# Nanobody substitutions against ParE

The target was the plasmid stabilization protein ParE from Sphingomonadales.

Target sequence: MPEGYASELQRRCVIHLVLRPRARRDLANIWLYTADRWGTDHADAYVASINAEMDRILAFPQSGSRVVGLPDDYRKIRSGSHRAIYRWTDAELIVVRVVHAREDVAEDWATE

Starting nanobody, numbered sequentially along the chain: QVQLQESGGGLVQAGGSLRLSCTYSGQTSSILKVGWFRQAPGKERETVATIFFFIELTQYADAVKGRFTISRDNAKDTVYLEMNSLKPEDTAVYYCASLLSSSRRGRYDNWGQGTQVTVSS

Backbone model:
Amino acid sequence: MPEGYASELQRRCVIHLVLRPRARRDLANIWLYTADRWGTDHADAYVASINAEMDRILAFPQSGSRVVGLPDDYRKIRSGSHRAIYRWTDAELIVVRVVHAREDVAEDWATE
Amino acid sequence: QVQLQESGGGLVQAGGSLRLSCTYSGQTSSILKVGWFRQAPGKERETVATIFFFIELTQYADAVKGRFTISRDNAKDTVYLEMNSLKPEDTAVYYCASLLSSSRRGRYDNWGQGTQVTVSS
Repeated sequence: MPEGYASELQRRCVIHLVLRPRARRDLANIWLYTADRWGTDHADAYVASINAEMDRILAFPQSGSRVVGLPDDYRKIRSGSHRAIYRWTDAELIVVRVVHAREDVAEDWATE
Repeated sequence: QVQLQESGGGLVQAGGSLRLSCTYSGQTSSILKVGWFRQAPGKERETVATIFFFIELTQYADAVKGRFTISRDNAKDTVYLEMNSLKPEDTAVYYCASLLSSSRRGRYDNWGQGTQVTVSS
């Protein structure tokens, strides 16, 4: 009986991570800044840790905090000095931006 | 687990071109980046080029900048290395490898078996 409900949960939780072009550029800029200051191995590890946080929330997309100034279906999750701004569907967790943790939310990406 | 397989190696004359393919499969959502590496006989393996899977960034060794291009075709689950203006010193076994998001200290954990590139004078 324990095995049956585990299989059912696996069938229901198939979502995958998608980064929009702006988020991919955000991460590239973070990598370049980090590598310039602390070297490429550190930059790899740092960006990997951000990706790991985004992967971890795939099972529970609602676990992120709501974002002031954006619609209710947007969430944020912090990793290091940055946070990922995302929303999700039944199939995807969609990262729209990766911004420094002290950056205020700009209304422009809320209307796009 | 991620699996990688290289293809496209061969014999080419100096000044020629060759395209290597690295087909990947398995748990590919865990890949941070894929690199092309090469090892000539009696030499240490060296990085040639890298491409990140979720950020817009590629990097090249100085020796190949302007001659080689790394790219990825998501539809074909393949990373390419386009090699132009080949020189005899480019002769080596070429490997592709993946660095996973969970890997420690930039260690590439999954490697292909390698494909020979030979550039004749």

Every structure and binding outcome here came from computational prediction, and nothing was measured.

## F53V

The first candidate carried F53V in CDR2 and came out behind the starting design in the prediction. The phenylalanine had only grazed target R24, and valine made no steady contact with ParE. Elsewhere, binder L32 gained packing against target V47, while binder S101 lost its hydrogen bond to target N51.

Since position 53 touched so little, the cost was probably indirect. Valine branches close to the backbone and may have suited the shape of the loop less well. The starting design remained the template, the best design so far and the basis for the next candidate.

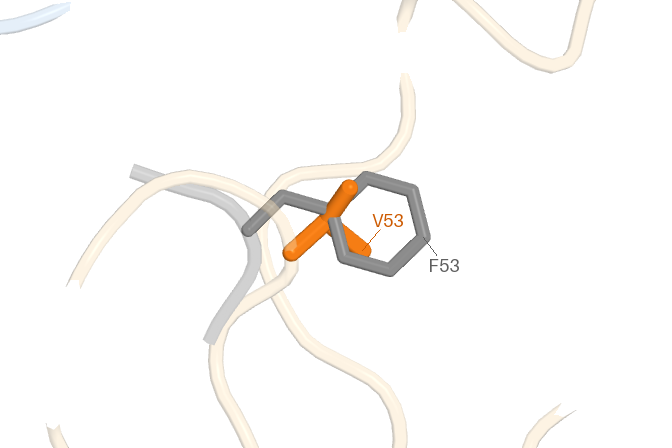
F53V, with the old side chain gray and the new one orange; target residues, blue in the close-ups, were too distant to be drawn here. Only one of the repeated predictions is pictured each time, with dashes for its possible hydrogen bonds; the text follows the consensus of the predictions, so the two can differ.

## S101R

With S101R in CDR3, the candidate came out ahead in the prediction. Serine had offered a hydrogen bond to target N51. Arginine kept a hydrogen bond to that residue, packed against it, and formed a salt bridge with target D55. Binder E56 also gained a backbone-to-backbone hydrogen bond with target R24, although binder L32 lost its packing on target A48.

N51 and D55 lie about a turn apart on a helix. A long side chain with a positive tip can lie along the first and pair with the second, which plausibly explains the gain. S101R was carried into the template.

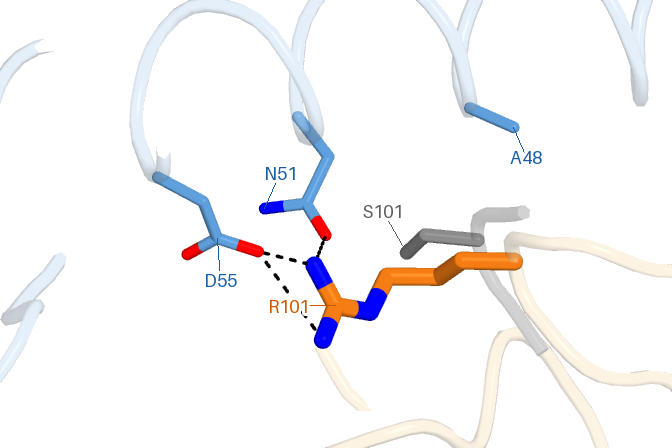
S101R with target residues A48, N51 and D55.

## L32F and F54W

Combining L32F in CDR1 with F54W in CDR2 left the candidate level with the template in the prediction. Binder L32 had packed on target D44, whereas phenylalanine lay against V47 and A48, farther along that helix. At binder position 54, tryptophan gave up phenylalanine's packing on target L27 and V47 and reached the strand residues L17 and L19. It still packed on target N51 and also hydrogen-bonded to it.

Binder K33 and L99 gained packing on target D44, but binder R101 lost its hydrogen bond to N51. The larger rings thus rearranged the interface with no net benefit, and neither substitution was kept.

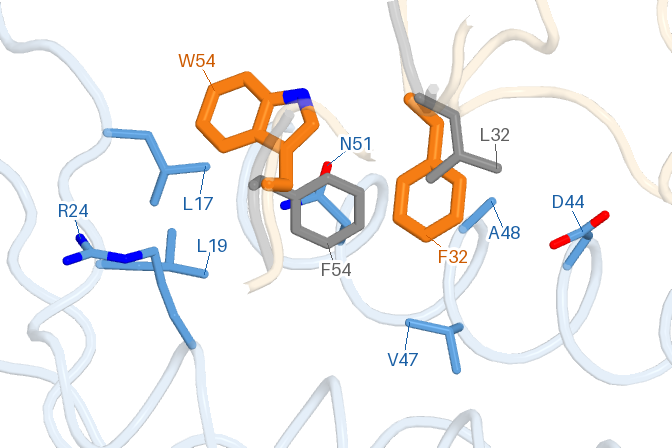
L32F and F54W with target residues L17, L19, R24, D44, V47, A48 and N51.

## F54W

On its own, F54W came out behind in the prediction. The phenylalanine had packed on target L27, V47 and N51, while tryptophan packed on L17 and N51. Its neighbors suffered too: binder I55 lost contact with target W31, and binder E56 lost its backbone hydrogen bond to target R24.

In both tryptophan candidates, the ring lost touch with L27 and V47, so it may have been too bulky to sit where phenylalanine did. The comparison also suggested that L32F had offset this cost in the paired candidate. The template kept F54.

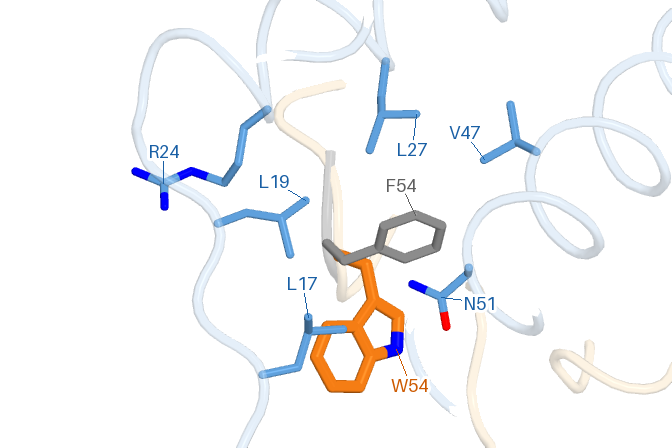
F54W with target residues L17, L19, R24, L27, V47 and N51.

## K33L

The CDR1 substitution K33L put the candidate far behind in the prediction. Lysine had formed a salt bridge with target D44. With leucine in its place, the nanobody could not be placed confidently on ParE, so there were no reliable new contacts to compare.

Leucine is hydrophobic and has no charge to offer an aspartate. The likely reading is that the salt bridge helped anchor the complex, though this result could not exclude an effect on the loop itself. K33 stayed.

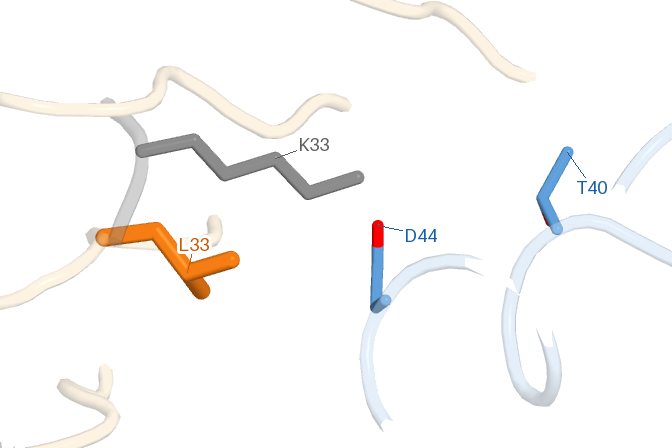
K33L with target residues T40 and D44.

## F52I

F52I, in CDR2, came out ahead of the template in the prediction. Both the old and new side chains packed on target W31, so the differences lay around them. Binder L32 gained packing on target A48, binder K33 on target D44, and binder F54 on target L17. In exchange, binder I55 left target W31, binder L57 left target L32, and binder E56 lost its backbone hydrogen bond to target R24.

The smaller isoleucine may have preserved a hydrophobic contact with the tryptophan while letting the loops settle differently. With gains and losses so mixed, however, the contacts gave no clear explanation. F52I joined S101R in the template.

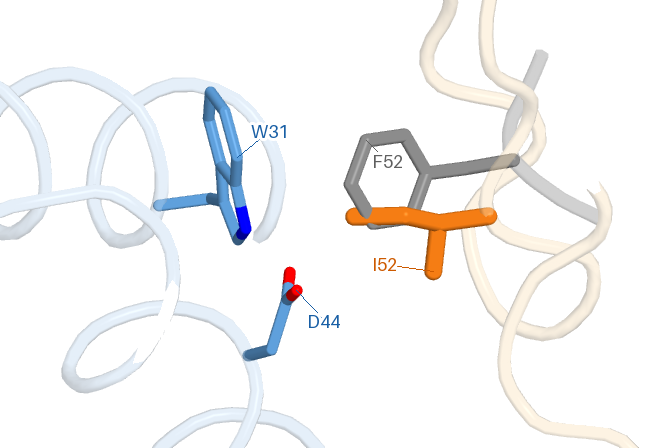
F52I with target residues W31 and D44.

## L32F and F53L

Pairing L32F in CDR1 with F53L in CDR2 moved the candidate ahead in the prediction. Binder L32 had packed on target D44 and A48, and phenylalanine kept those contacts while adding V47. Position 53 made no steady target contact before or after. Binder F54 lost packing on target L17 and M54.

A broad ring suits a stretch of helix where the small side chains of valine and alanine leave a nonpolar surface exposed. That made L32F a plausible contributor, but neither substitution was tested alone, and leucine at position 53 could have acted through the shape of the loop. Both were carried forward.

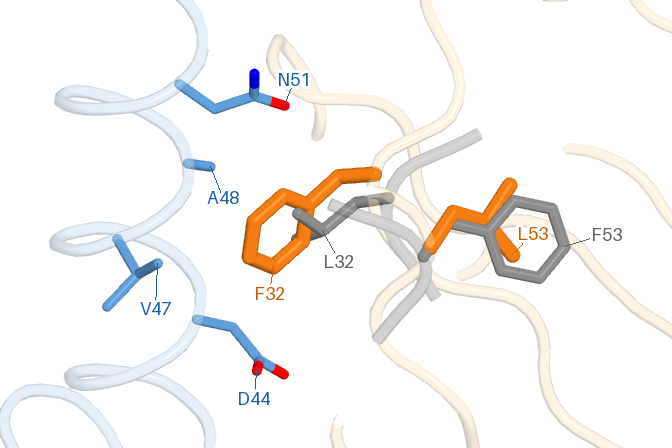
L32F and F53L with target residues D44, V47, A48 and N51.

## S29T

The prediction placed S29T, in CDR1, about even with the template. Serine had made no steady contact with ParE, and threonine only brushed target D55. An extra methyl group at the edge of the interface apparently had little to pack against, and S29 was retained.

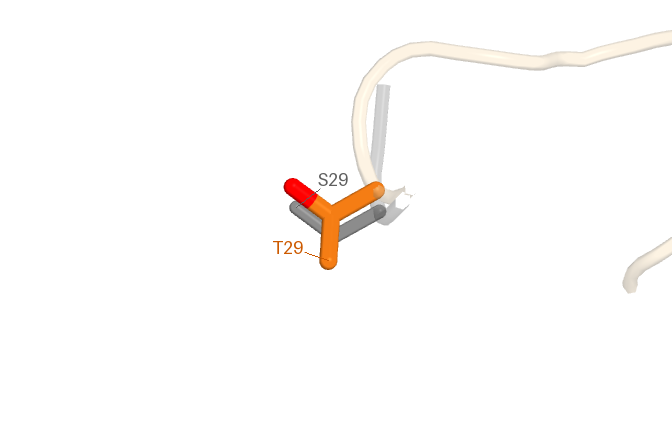
S29T, with no target residue near enough to be drawn.

## L99H

L99H, in CDR3, came out neither ahead nor behind in the prediction. Leucine had made only glancing contact with target D44, and histidine did the same. Histidine can hydrogen-bond to a carboxylate, but no such bond appeared, so the added polarity seemed to go unused. The template was unchanged.

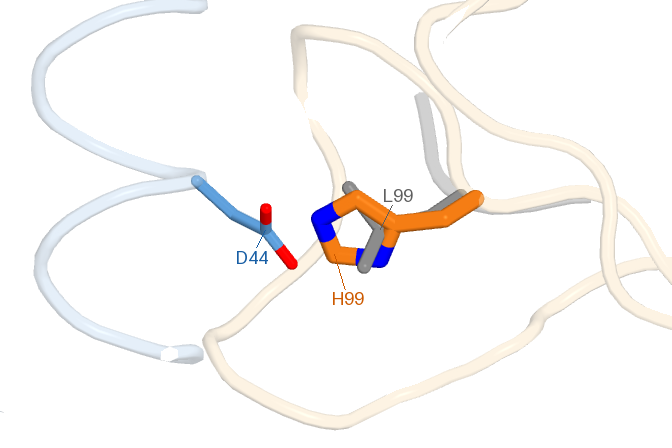
L99H with target residue D44.

## S29R and I55Y

A candidate bearing S29R in CDR1 and I55Y in CDR2 fell far behind in the prediction. In the template, binder S29 had no steady target contact, whereas binder I55 packed on target R24 and L27. The candidate yielded no trustworthy binding arrangement.

Tyrosine may have been too large for the space isoleucine occupied against that helix. Arginine also brought length and charge to position 29, which the earlier threonine had not tested, so the loss could not be assigned to either substitution. Both were dropped.

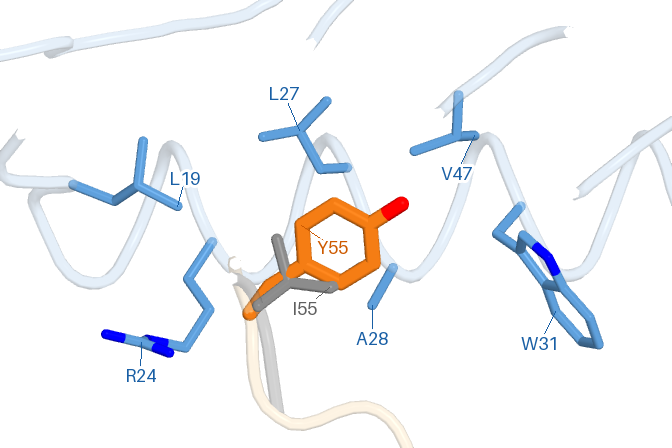
I55Y, with the variant laid onto the earlier design's pose, and target residues L19, R24, L27, A28, W31 and V47.

## R105L

Substituting R105L in CDR3 produced a tie with the template in the prediction. Arginine had packed on target D41 and H42 and hydrogen-bonded to H42. Leucine kept the packing but could not supply the bond. This suggested that neither the bond nor the positive charge added much here, in contrast to the apparent role of charge at binder position 33. R105 remained in the template.

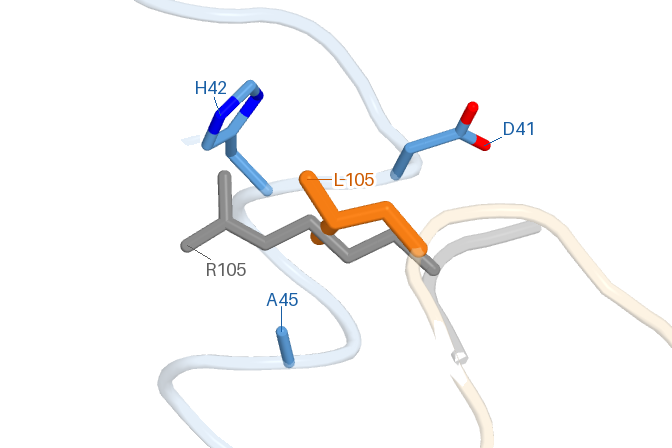
R105L with target residues D41, H42 and A45.

## F32Y and R105Q

Together, F32Y in CDR1 and R105Q in CDR3 came out level in the prediction. Tyrosine preserved phenylalanine's packing on target D44, V47 and A48 and added a hydrogen bond to D44. Glutamine lost arginine's contacts with target H42 and only skimmed D41.

A gain at one position might have balanced a loss at the other, or both might have been neutral. This candidate alone could not distinguish the two, and the template stood.

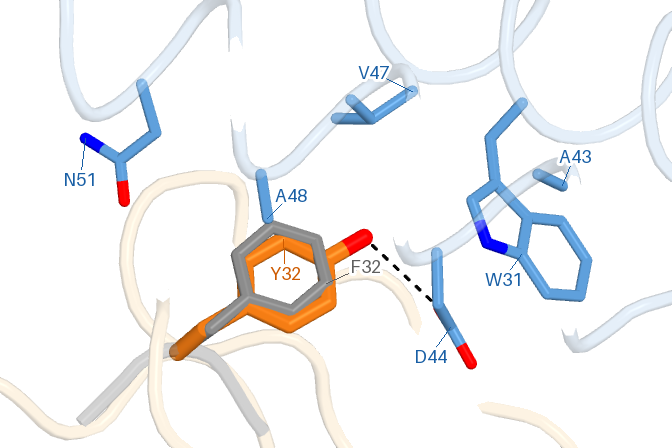
F32Y with target residues W31, A43, D44, V47, A48 and N51.

## G106N

G106N, in CDR3, made no appreciable difference in the prediction. Glycine had scarcely reached target D41. Asparagine hydrogen-bonded to the backbone of D41 and packed on D41 and A45, and binder L99 gained packing on target D44.

Next door, however, binder R105 lost both its packing and its hydrogen bond with target H42. The loop appeared to have traded one modest hold on the helix for another, and G106 was kept.

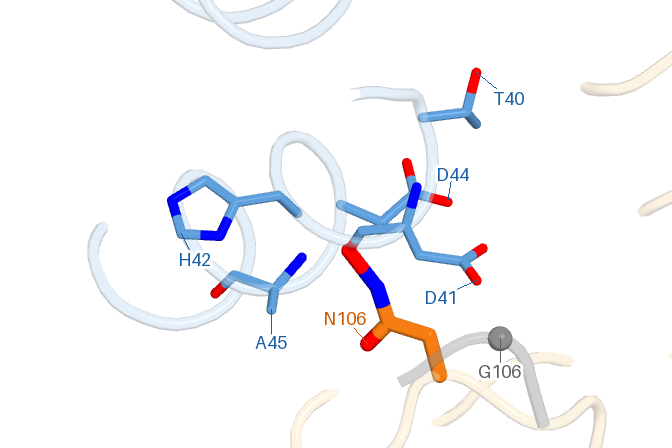
G106N with target residues T40, D41, H42, D44 and A45.

## R105I

The prediction put the R105I candidate on a par with the template. In place of arginine's packing on target D41 and H42 and its hydrogen bond to H42, isoleucine packed on D41 and A45. Losing H42 altogether carried no evident net cost, which supported the view that this part of CDR3 was permissive. The substitution was not adopted.

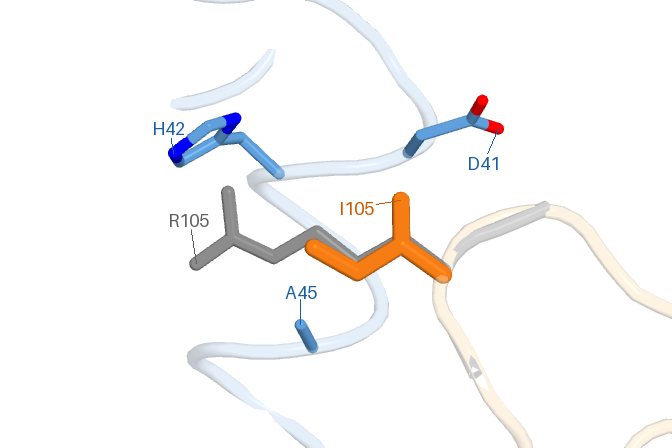
R105I with target residues D41, H42 and A45.

## E56T and R105G

With E56T in CDR2 and R105G in CDR3, the candidate again drew level in the prediction. Binder E56 had formed a salt bridge with target R24 in the starting design, but in this template it only grazed that residue, and threonine made no steady contact. Glycine gave up arginine's hold on target H42 and retained just a light touch on D41. Binder L99 gained packing on target D44.

Even removing the whole side chain at position 105 was tolerated in this pairing, so neither original side chain seemed essential. Neither substitution entered the template.

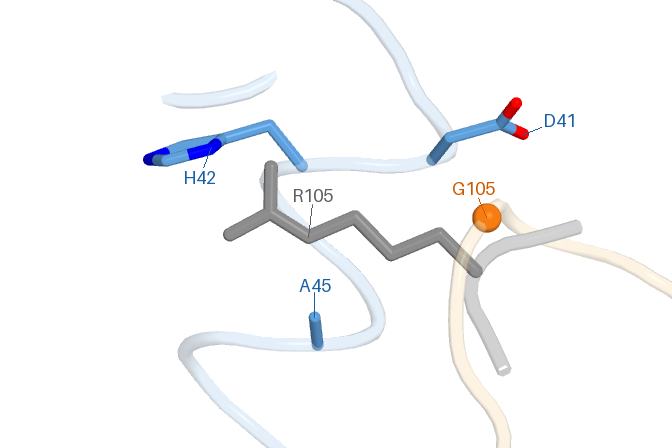
R105G with target residues D41, H42 and A45.

## F32Y

Tested alone, F32Y finished even with the template in the prediction. The ring again packed on target D44, V47 and A48, as phenylalanine had, and the added hydrogen bond to D44 brought no clear advantage. An exposed hydroxyl and carboxylate can already bond to water, so pairing them often gains little.

The result also suggested that the earlier pairing with R105Q had combined two roughly neutral substitutions. F32 stayed in place.

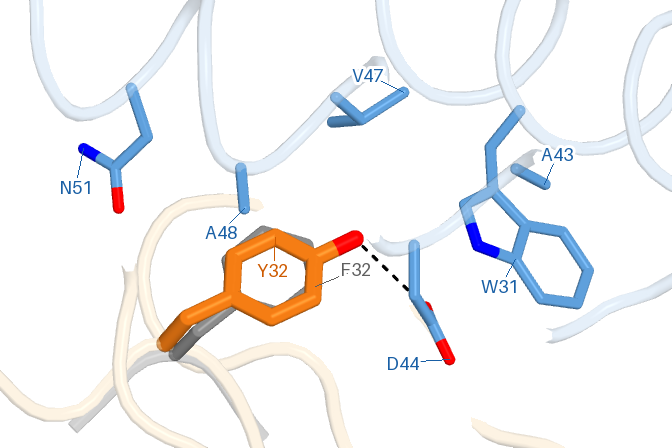
F32Y with target residues W31, A43, D44, V47, A48 and N51.

## The overall best design

The best design carried L32F, F52I, F53L and S101R. It came out far ahead of the starting nanobody in the prediction, and its interface was modelled with confidence.

Final sequence: QVQLQESGGGLVQAGGSLRLSCTYSGQTSSIFKVGWFRQAPGKERETVATIILFIELTQYADAVKGRFTISRDNAKDTVYLEMNSLKPEDTAVYYCASLLRSSRRGRYDNWGQGTQVTVSS

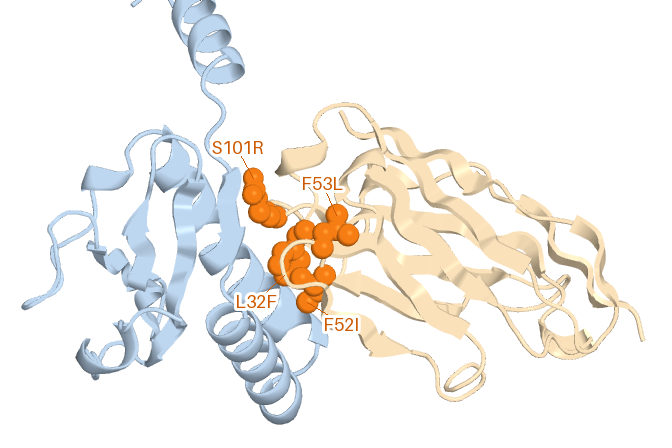
The final complex, with the target pale blue, the binder pale orange and the side chains that differ from the start as orange spheres.

## What the predictions favored against ParE

The predictions favored hydrophobic packing supported by positive charges opposite target D44 and D55. Binder K33 paired with D44, and binder R101 reached across target A48 and N51 to D55. Between those aspartates, the target's V47 and A48 accommodated an aromatic ring at binder position 32, with phenylalanine and tyrosine faring alike.

CDR2 supplied much of the remaining packing. Phenylalanine suited binder position 54, against target L19, L27, V47 and N51, and isoleucine was preferred to phenylalanine at position 52, against target W31. Binder I55 lay on target R24 and L27, while binder L57 and Q59 also covered W31. Binder positions 29, 56, 99, 105 and 106 tolerated some substitutions without gaining from them, even when a new hydrogen bond formed.

The predictions argued against replacing K33 with leucine, enlarging F54 to tryptophan, placing valine at position 53, or combining S29R with I55Y.